Variants of a minibinder against Paenibacillus acyl carrier protein

The target is acyl carrier protein from Paenibacillus.

Target sequence: MDNELKQKVIEIVMTVTKLEKTPAEQEILPIDSFASVAIIVKLEDDFSIMFDDKDLVLDNFLSIGSIVNMVTEKKSLVS

Starting binder sequence: NSRLEALGATPEDIRTMMMIEREVLRTALDENHSLEESRAMLEKLFKDNGISPAITEVQLEALEVDYVIVVLEHRARQ

Predicted structure:
């Protein structure tokens, strides 16, 4: 379960960042605020979730681990 | 973000610009906007929120990259 979610997150991150190697889960991603928007929209589309305006802060999307946590939290709150 | 801050963008400006770009990309997916329609929407919303033309030009470049990654790749998978 977490592994499938994590792999989809990794795919999205690699697509946006164009990194050649998968970053460590807690590694700070080389993204700016607007690369994070691309990740956010792809996450919303791929997982059928919607982030709230207050979730749209770069600090929530700095690492694969942070992104996995955000997606997991949103999937559990789908209502 | 240091580039935008050098052009005078505040943290609040950056958050507003992120929210606008998200809306532009979501609309492009939902309504099949072209890149040019998406650029026009971003320009209009930035102008309406008082964001300078210099910052807008920087963000139009970012939007084009994001449009390819988000919109065109999505359509290719359909």
């Amino acid at each position: 379960m977490d592994n499938e979610l994590k792999q989809k997150v990794i795919e999205i991150v690699m697509t946006v960042t164009k990194l050649e190697k998968t970053p460590a889960e807690q590694e700070i991603l080389p993204i700016d605020s607007f690369a994070s928007v691309a990740i956010i929209v792809k996450l919303e589309d791929d997982f059928s979730i919607m982030f709230d305006d207050k979730d749209l802060v770069l600090d929530n999307f700095l690492s694969i681990g942070s992104i996995v946590n955000m997606v997991t939290e949103k999937k559990s709150l789908v209502s | 973000n240091s580039r935008l801050e050098a052009l005078g963008a505040t943290p609040e400006d950056i958050r507003t610009m992120m929210m606008i770009e998200r809306e532009v990309l979501r609309t492009a997916l939902d309504e099949n906007h072209s890149l040019e329609e998406s650029r026009a929407m971003l320009e209009k919303l930035f102008k309406d929120n008082g964001i300078s033309p210099a910052i807008t030009e920087v963000q139009l470049e970012a939007l084009e990259v994001d449009y390819v990654i988000v919109v065109l790749e999505h359509r290719a998978r359909q």

All structures here are computed models, and the binding outcomes are predicted from them rather than measured.

1. The first variant makes the change A62Q in helix 4 of the starting binder, our initial baseline, where alanine only grazes target F34. Predicted binding is unchanged, and A62 stays. Glutamine reaches far enough to rest on the ring, but the added contact apparently counts for little.

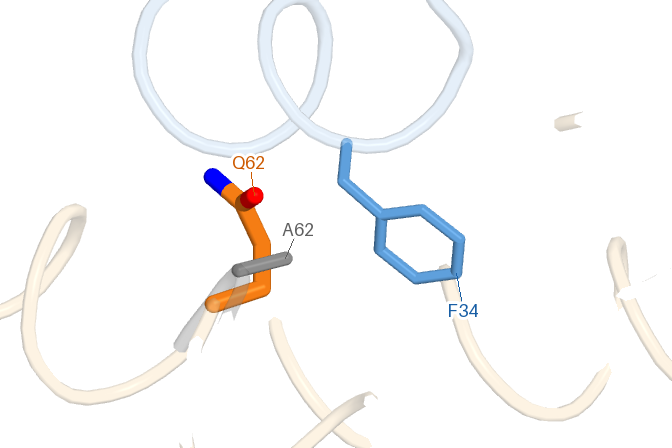
A62Q beside target F34, with the old side chain gray, the new one orange and target residues blue. These views use one predicted model apiece and draw its polar contacts as dashes; the discussion ignores those that don't recur across predictions.

2. D66Y replaces a helix 4 aspartate that lies against target A38. Predicted binding is improved, and this becomes the baseline. The tyrosine spreads across target V16, F34, A35 and A38, while binder I69 stops packing against target K42. An aromatic ring probably suits this nonpolar patch better than a carboxylate, which is costly to shield from water.

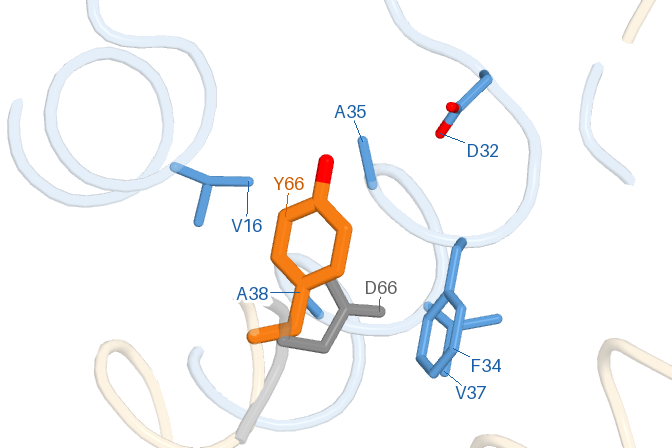
D66Y among target V16, F34, A35 and A38.

3. M19F+R77L alters a helix 2 methionine touching target D53 and a helix 4 arginine that pairs with target D46 but sits near the like-charged K42. The pair is predicted to be harmless, and the baseline stands. F19 adds contact with target L56, whereas L77 has no stable partner. Gains and losses may cancel, or both may be small.

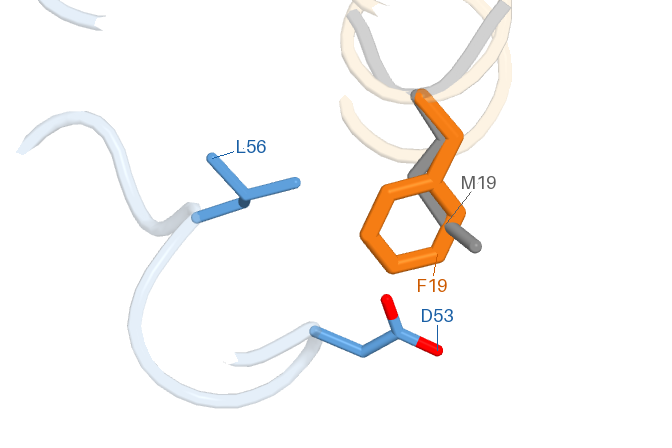
M19F with target D53 and L56.

4. Y66F+I69S removes the hydroxyl from the ring on the nonpolar patch and shortens a helix 4 neighbor that touches target V16 and K18. The predicted effect is neutral, so neither is kept. F66 retains the tyrosine's partners, suggesting that the ring matters more than the hydroxyl. S69 gives up the isoleucine's packing, and a backbone hydrogen bond to target K42 appears.

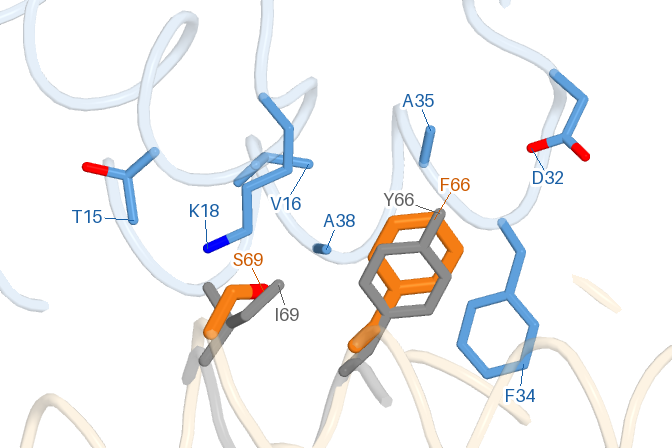
Y66F+I69S near target V16, K18, F34, A35 and A38.

5. In L4V+E21D, the helix 1 leucine being replaced only brushes target S33, while the helix 2 glutamate lies across target F34 and V37. This variant is predicted to destabilize the complex severely and is dropped. The model finds no reliable placement for the binder, so there are no new contacts to read. Aspartate may bring its charge too close to the nonpolar surface, though the two changes cannot be separated.

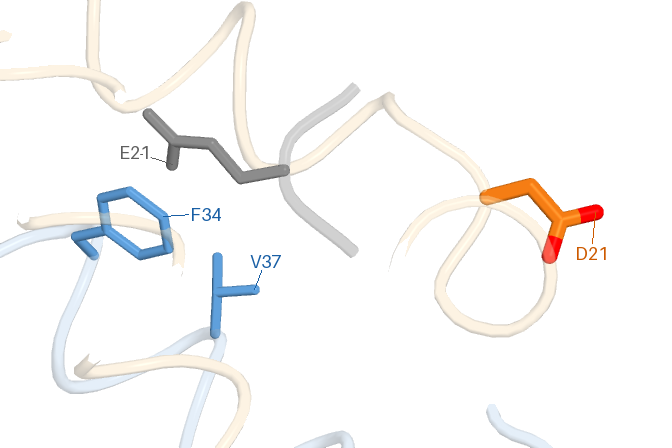
E21D with target F34 and V37, the variant superimposed on the baseline pose.

6. Q59H puts histidine in place of a helix 4 glutamine resting on target F34. Predicted binding stays about the same, and Q59 remains. The histidine only skims target S33 and F34, so close packing here seems dispensable.

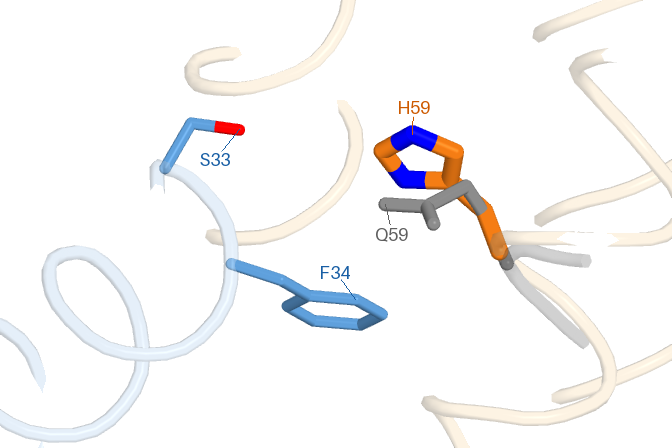
Q59H next to target S33 and F34.

7. E21H changes just the glutamate that spans target F34 and V37. The predicted effect is negative, and E21 is retained. Histidine keeps F34 but loses V37. The binder residues around that target ring also change, with L4, M17 and M18 making contact as L42, A62 and L63 let go. The rigid imidazole probably disturbs how F34 sits between the binder's helices.

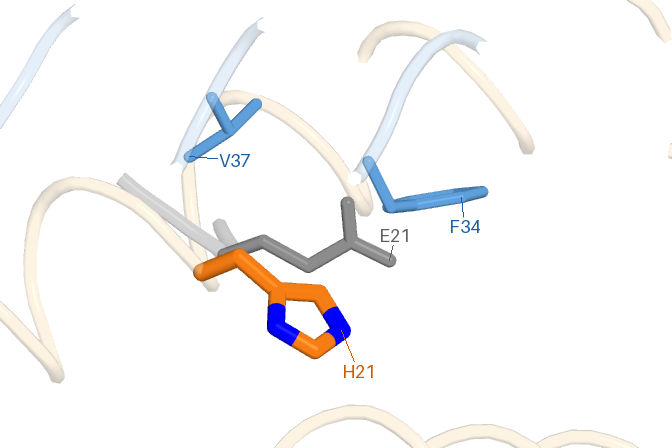
E21H alongside target F34 and V37.

8. R22L+L42F involves a helix 2 arginine that forms a salt bridge with target E44, hydrogen-bonds to the F51 backbone and touches L56, plus a helix 3 leucine on target F34. Predicted binding is unchanged, as is the baseline. L22 lies against target V37 and L56, F42 stays on F34, and binder R26 takes over the bond to F51. That substitution and the new packing may offset the lost polar contacts.

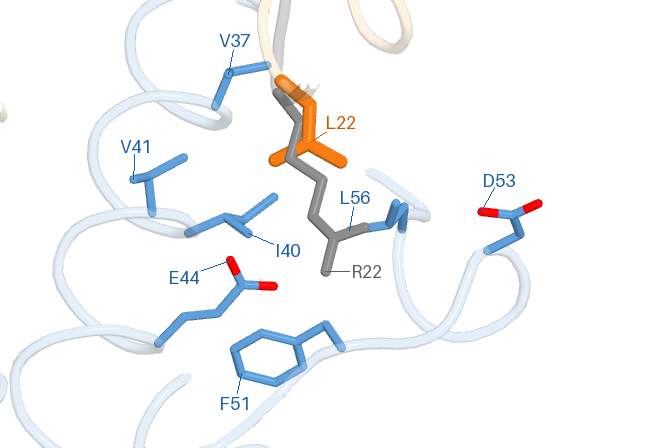
R22L surrounded by target V37, E44, F51 and L56.

9. I69L moves the branch point of the side chain touching target V16 and K18. It is predicted to be harmless but is not adopted. Leucine keeps both partners and adds a backbone hydrogen bond to target K42. With serine also tolerated alongside Y66F, this position looks permissive.

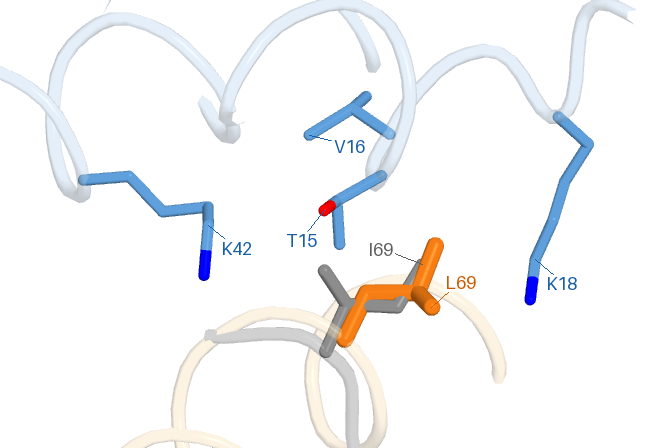
I69L with target T15, V16, K18 and K42.

10. S38A removes a hydroxyl from a helix 3 residue with no lasting target contact. There is no appreciable predicted effect, and the serine stays. Alanine makes no steady contact either, which probably explains the indifference.

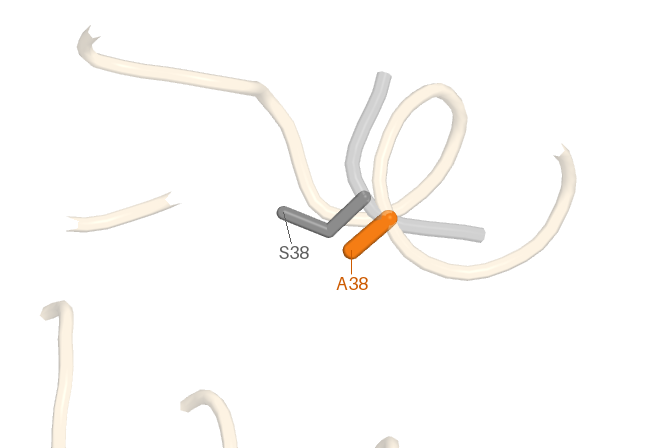
S38A, with no target residue near enough to draw.

11. R15H+M19I changes two helix 2 residues that meet target D53, the arginine by a hydrogen bond to its backbone and the methionine by packing. The pair is predicted to stabilize the complex and enters the baseline. H15 rests on target L56 and hydrogen-bonds to its backbone, while I19 touches both D53 and L56. Binder M18 now also reaches target L56, V57 and L58. A closer fit along this stretch is the likely reason, though neither change can be credited alone.

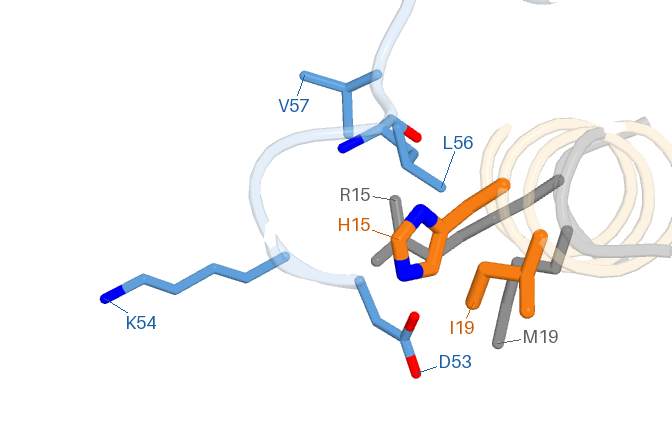
R15H+M19I facing target D53, K54, L56 and V57.

12. E21I+R26K replaces the glutamate on target F34 and V37 and a helix 2 arginine bridging target E44 and D45. Predicted binding holds level, so the baseline is retained. I21 keeps both nonpolar partners, and K26 pairs with E44 alone. This suggests that position 21 contributes more through packing than through charge.

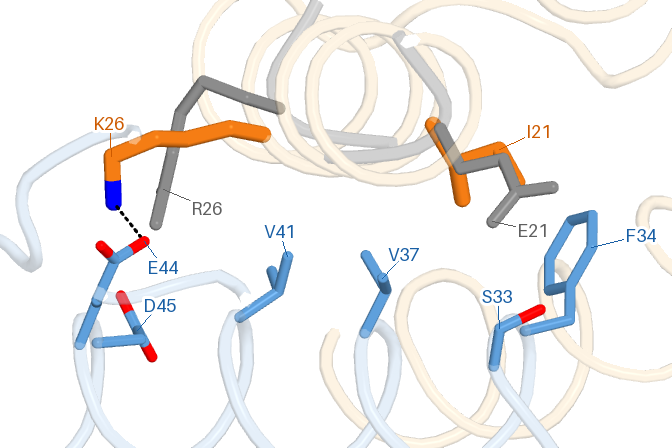
E21I+R26K with target F34, V37, E44 and D45.

13. M18L+E21V alters the same glutamate together with the helix 2 methionine that contacts target S33, V37, L56, V57 and L58. Predicted binding is greatly reduced, and both are discarded. L18 keeps only S33 and V37. V21 still touches target F34 and V37, but binder L25 and L63 lose F34, and Y66 loses target V16. Leucine plausibly lacks methionine's reach, although valine may share the blame.

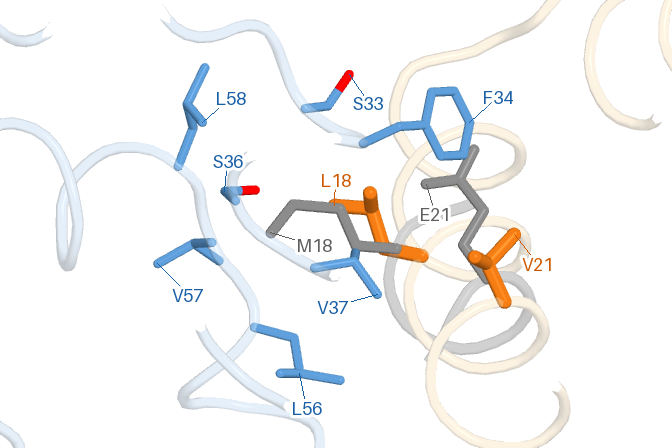
M18L+E21V among target S33, F34, V37, L56, V57 and L58.

14. L4D+I69S puts polar residues in place of the leucine grazing target S33 and the isoleucine on target V16 and K18. The combination is predicted to be harmless and is not carried forward. D4 hydrogen-bonds to S33 but approaches the like-charged target D32, effects that may cancel. S69 again trades packing for a backbone hydrogen bond to target K42.

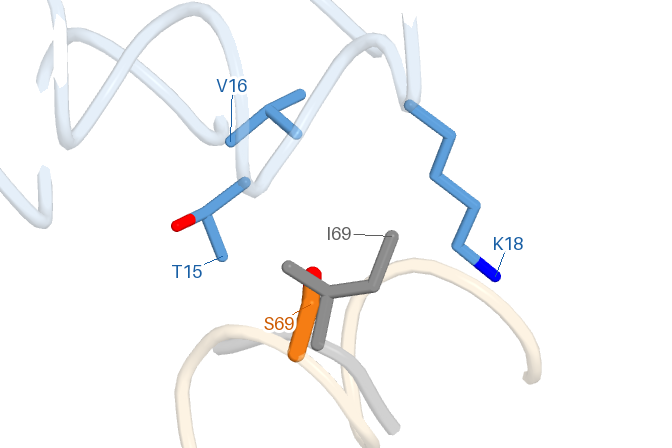
I69S beside target T15, V16 and K18.

15. Q59S+H74K changes two helix 4 residues, the glutamine on target F34 and a histidine in marginal contact with target D45. The predicted effect is neutral, leaving the baseline as it is. S59 still touches F34, and K74 forms a salt bridge with D45. Competition from water may leave that ion pair worth little.

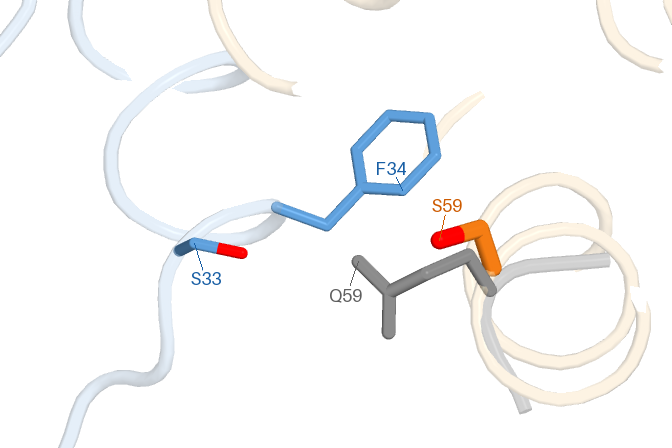
Q59S near target S33 and F34.

16. I19N+A62E replaces the isoleucine on target D53 and L56 and the alanine that now lies against target F34. This is predicted to be harmful, and neither is kept. Those contacts persist, but E62 sits near the negative charge of target D32. Repulsion there, a polar amide against L56, or both could account for the loss.

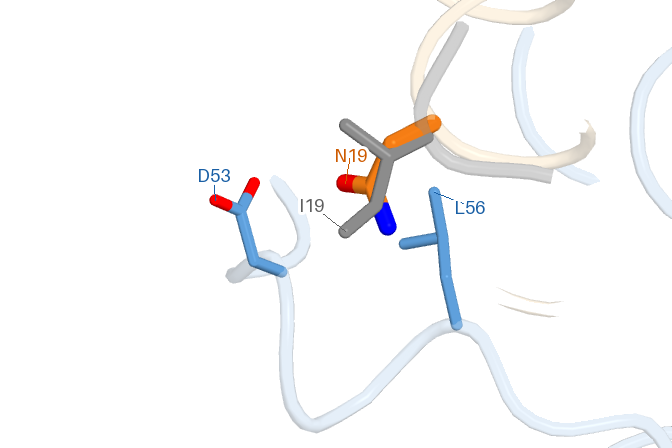
I19N with target D53 and L56.

17. H15F exchanges the histidine that touches target L56 and bonds to its backbone for a nonpolar ring. Predicted binding is reduced, so H15 stays. Phenylalanine lies on target D53 instead, and binder M18 loses target V57. Its side chain cannot make the hydrogen bond, which probably helps hold helix 2 against this stretch.

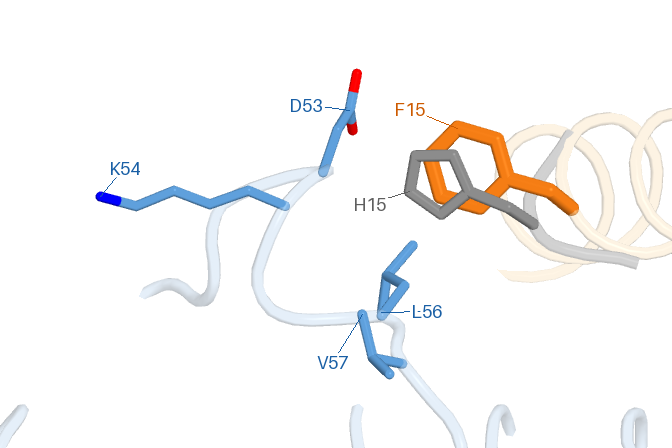
H15F opposite target D53, K54, L56 and V57.

18. N1S+V68K changes the binder's first residue, which lightly brushes target D32 and L58, and a helix 4 valine with no stable target contact. The predicted effect is positive, and both join the baseline. Neither new residue steadily touches the target, so the contacts do not explain the gain. Lysine might complement the target's overall negative charge, but that is conjecture.

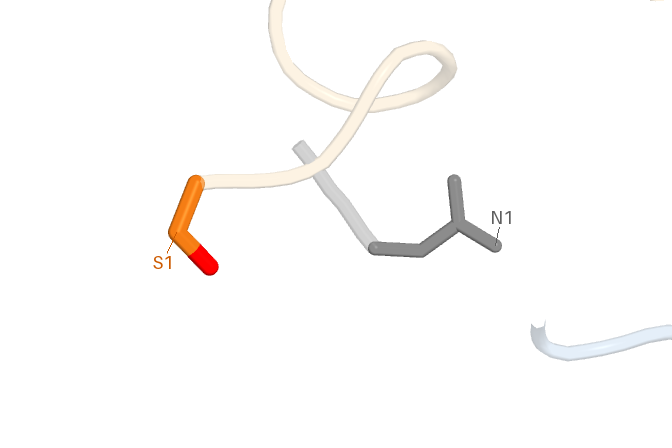
N1S, with the previous binder superimposed on the new pose and no target residue close enough to draw.

The best design carries N1S+R15H+M19I+D66Y+V68K. Its predicted binding is far better than the starting binder's, and its interface is modeled with confidence.

Final sequence: SSRLEALGATPEDIHTMMIIEREVLRTALDENHSLEESRAMLEKLFKDNGISPAITEVQLEALEVYYKIVVLEHRARQ

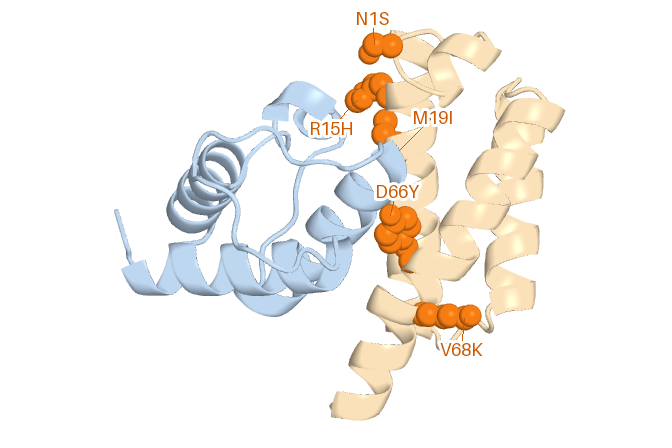
The whole final complex, with the target pale blue, the binder pale orange and side chains that differ from the start as orange spheres.

The predictions favor a binder that covers two largely nonpolar areas of this target. The first centers on target F34, with V16, A35, V37 and A38 nearby. It is best served by an aromatic ring at binder position 66, tyrosine or phenylalanine, while binder L25, L42, A62 and L63 surround F34. Binder position 21 accepts glutamate or, alongside R26K, isoleucine. Histidine is disfavored there, and aspartate and valine are suspect, although each appears only with a second change.

The second area is target L56 to L58. Here the models favor a long, flexible methionine at binder position 18, flanked by a backbone-bonding histidine at 15 and a nonpolar residue such as isoleucine at 19. Phenylalanine at 15 is best avoided, and paired changes argue for caution with leucine at 18, asparagine at 19 and an acid at 62 near target D32.

Binder R22 and R26 supply positive charge for target E44, D45 and D53, but individual salt bridges appear replaceable, and binder positions 59, 69, 74 and 77 tolerate the substitutions tried. The predictions put more weight on a close fit around target F34 and along L56 to L58.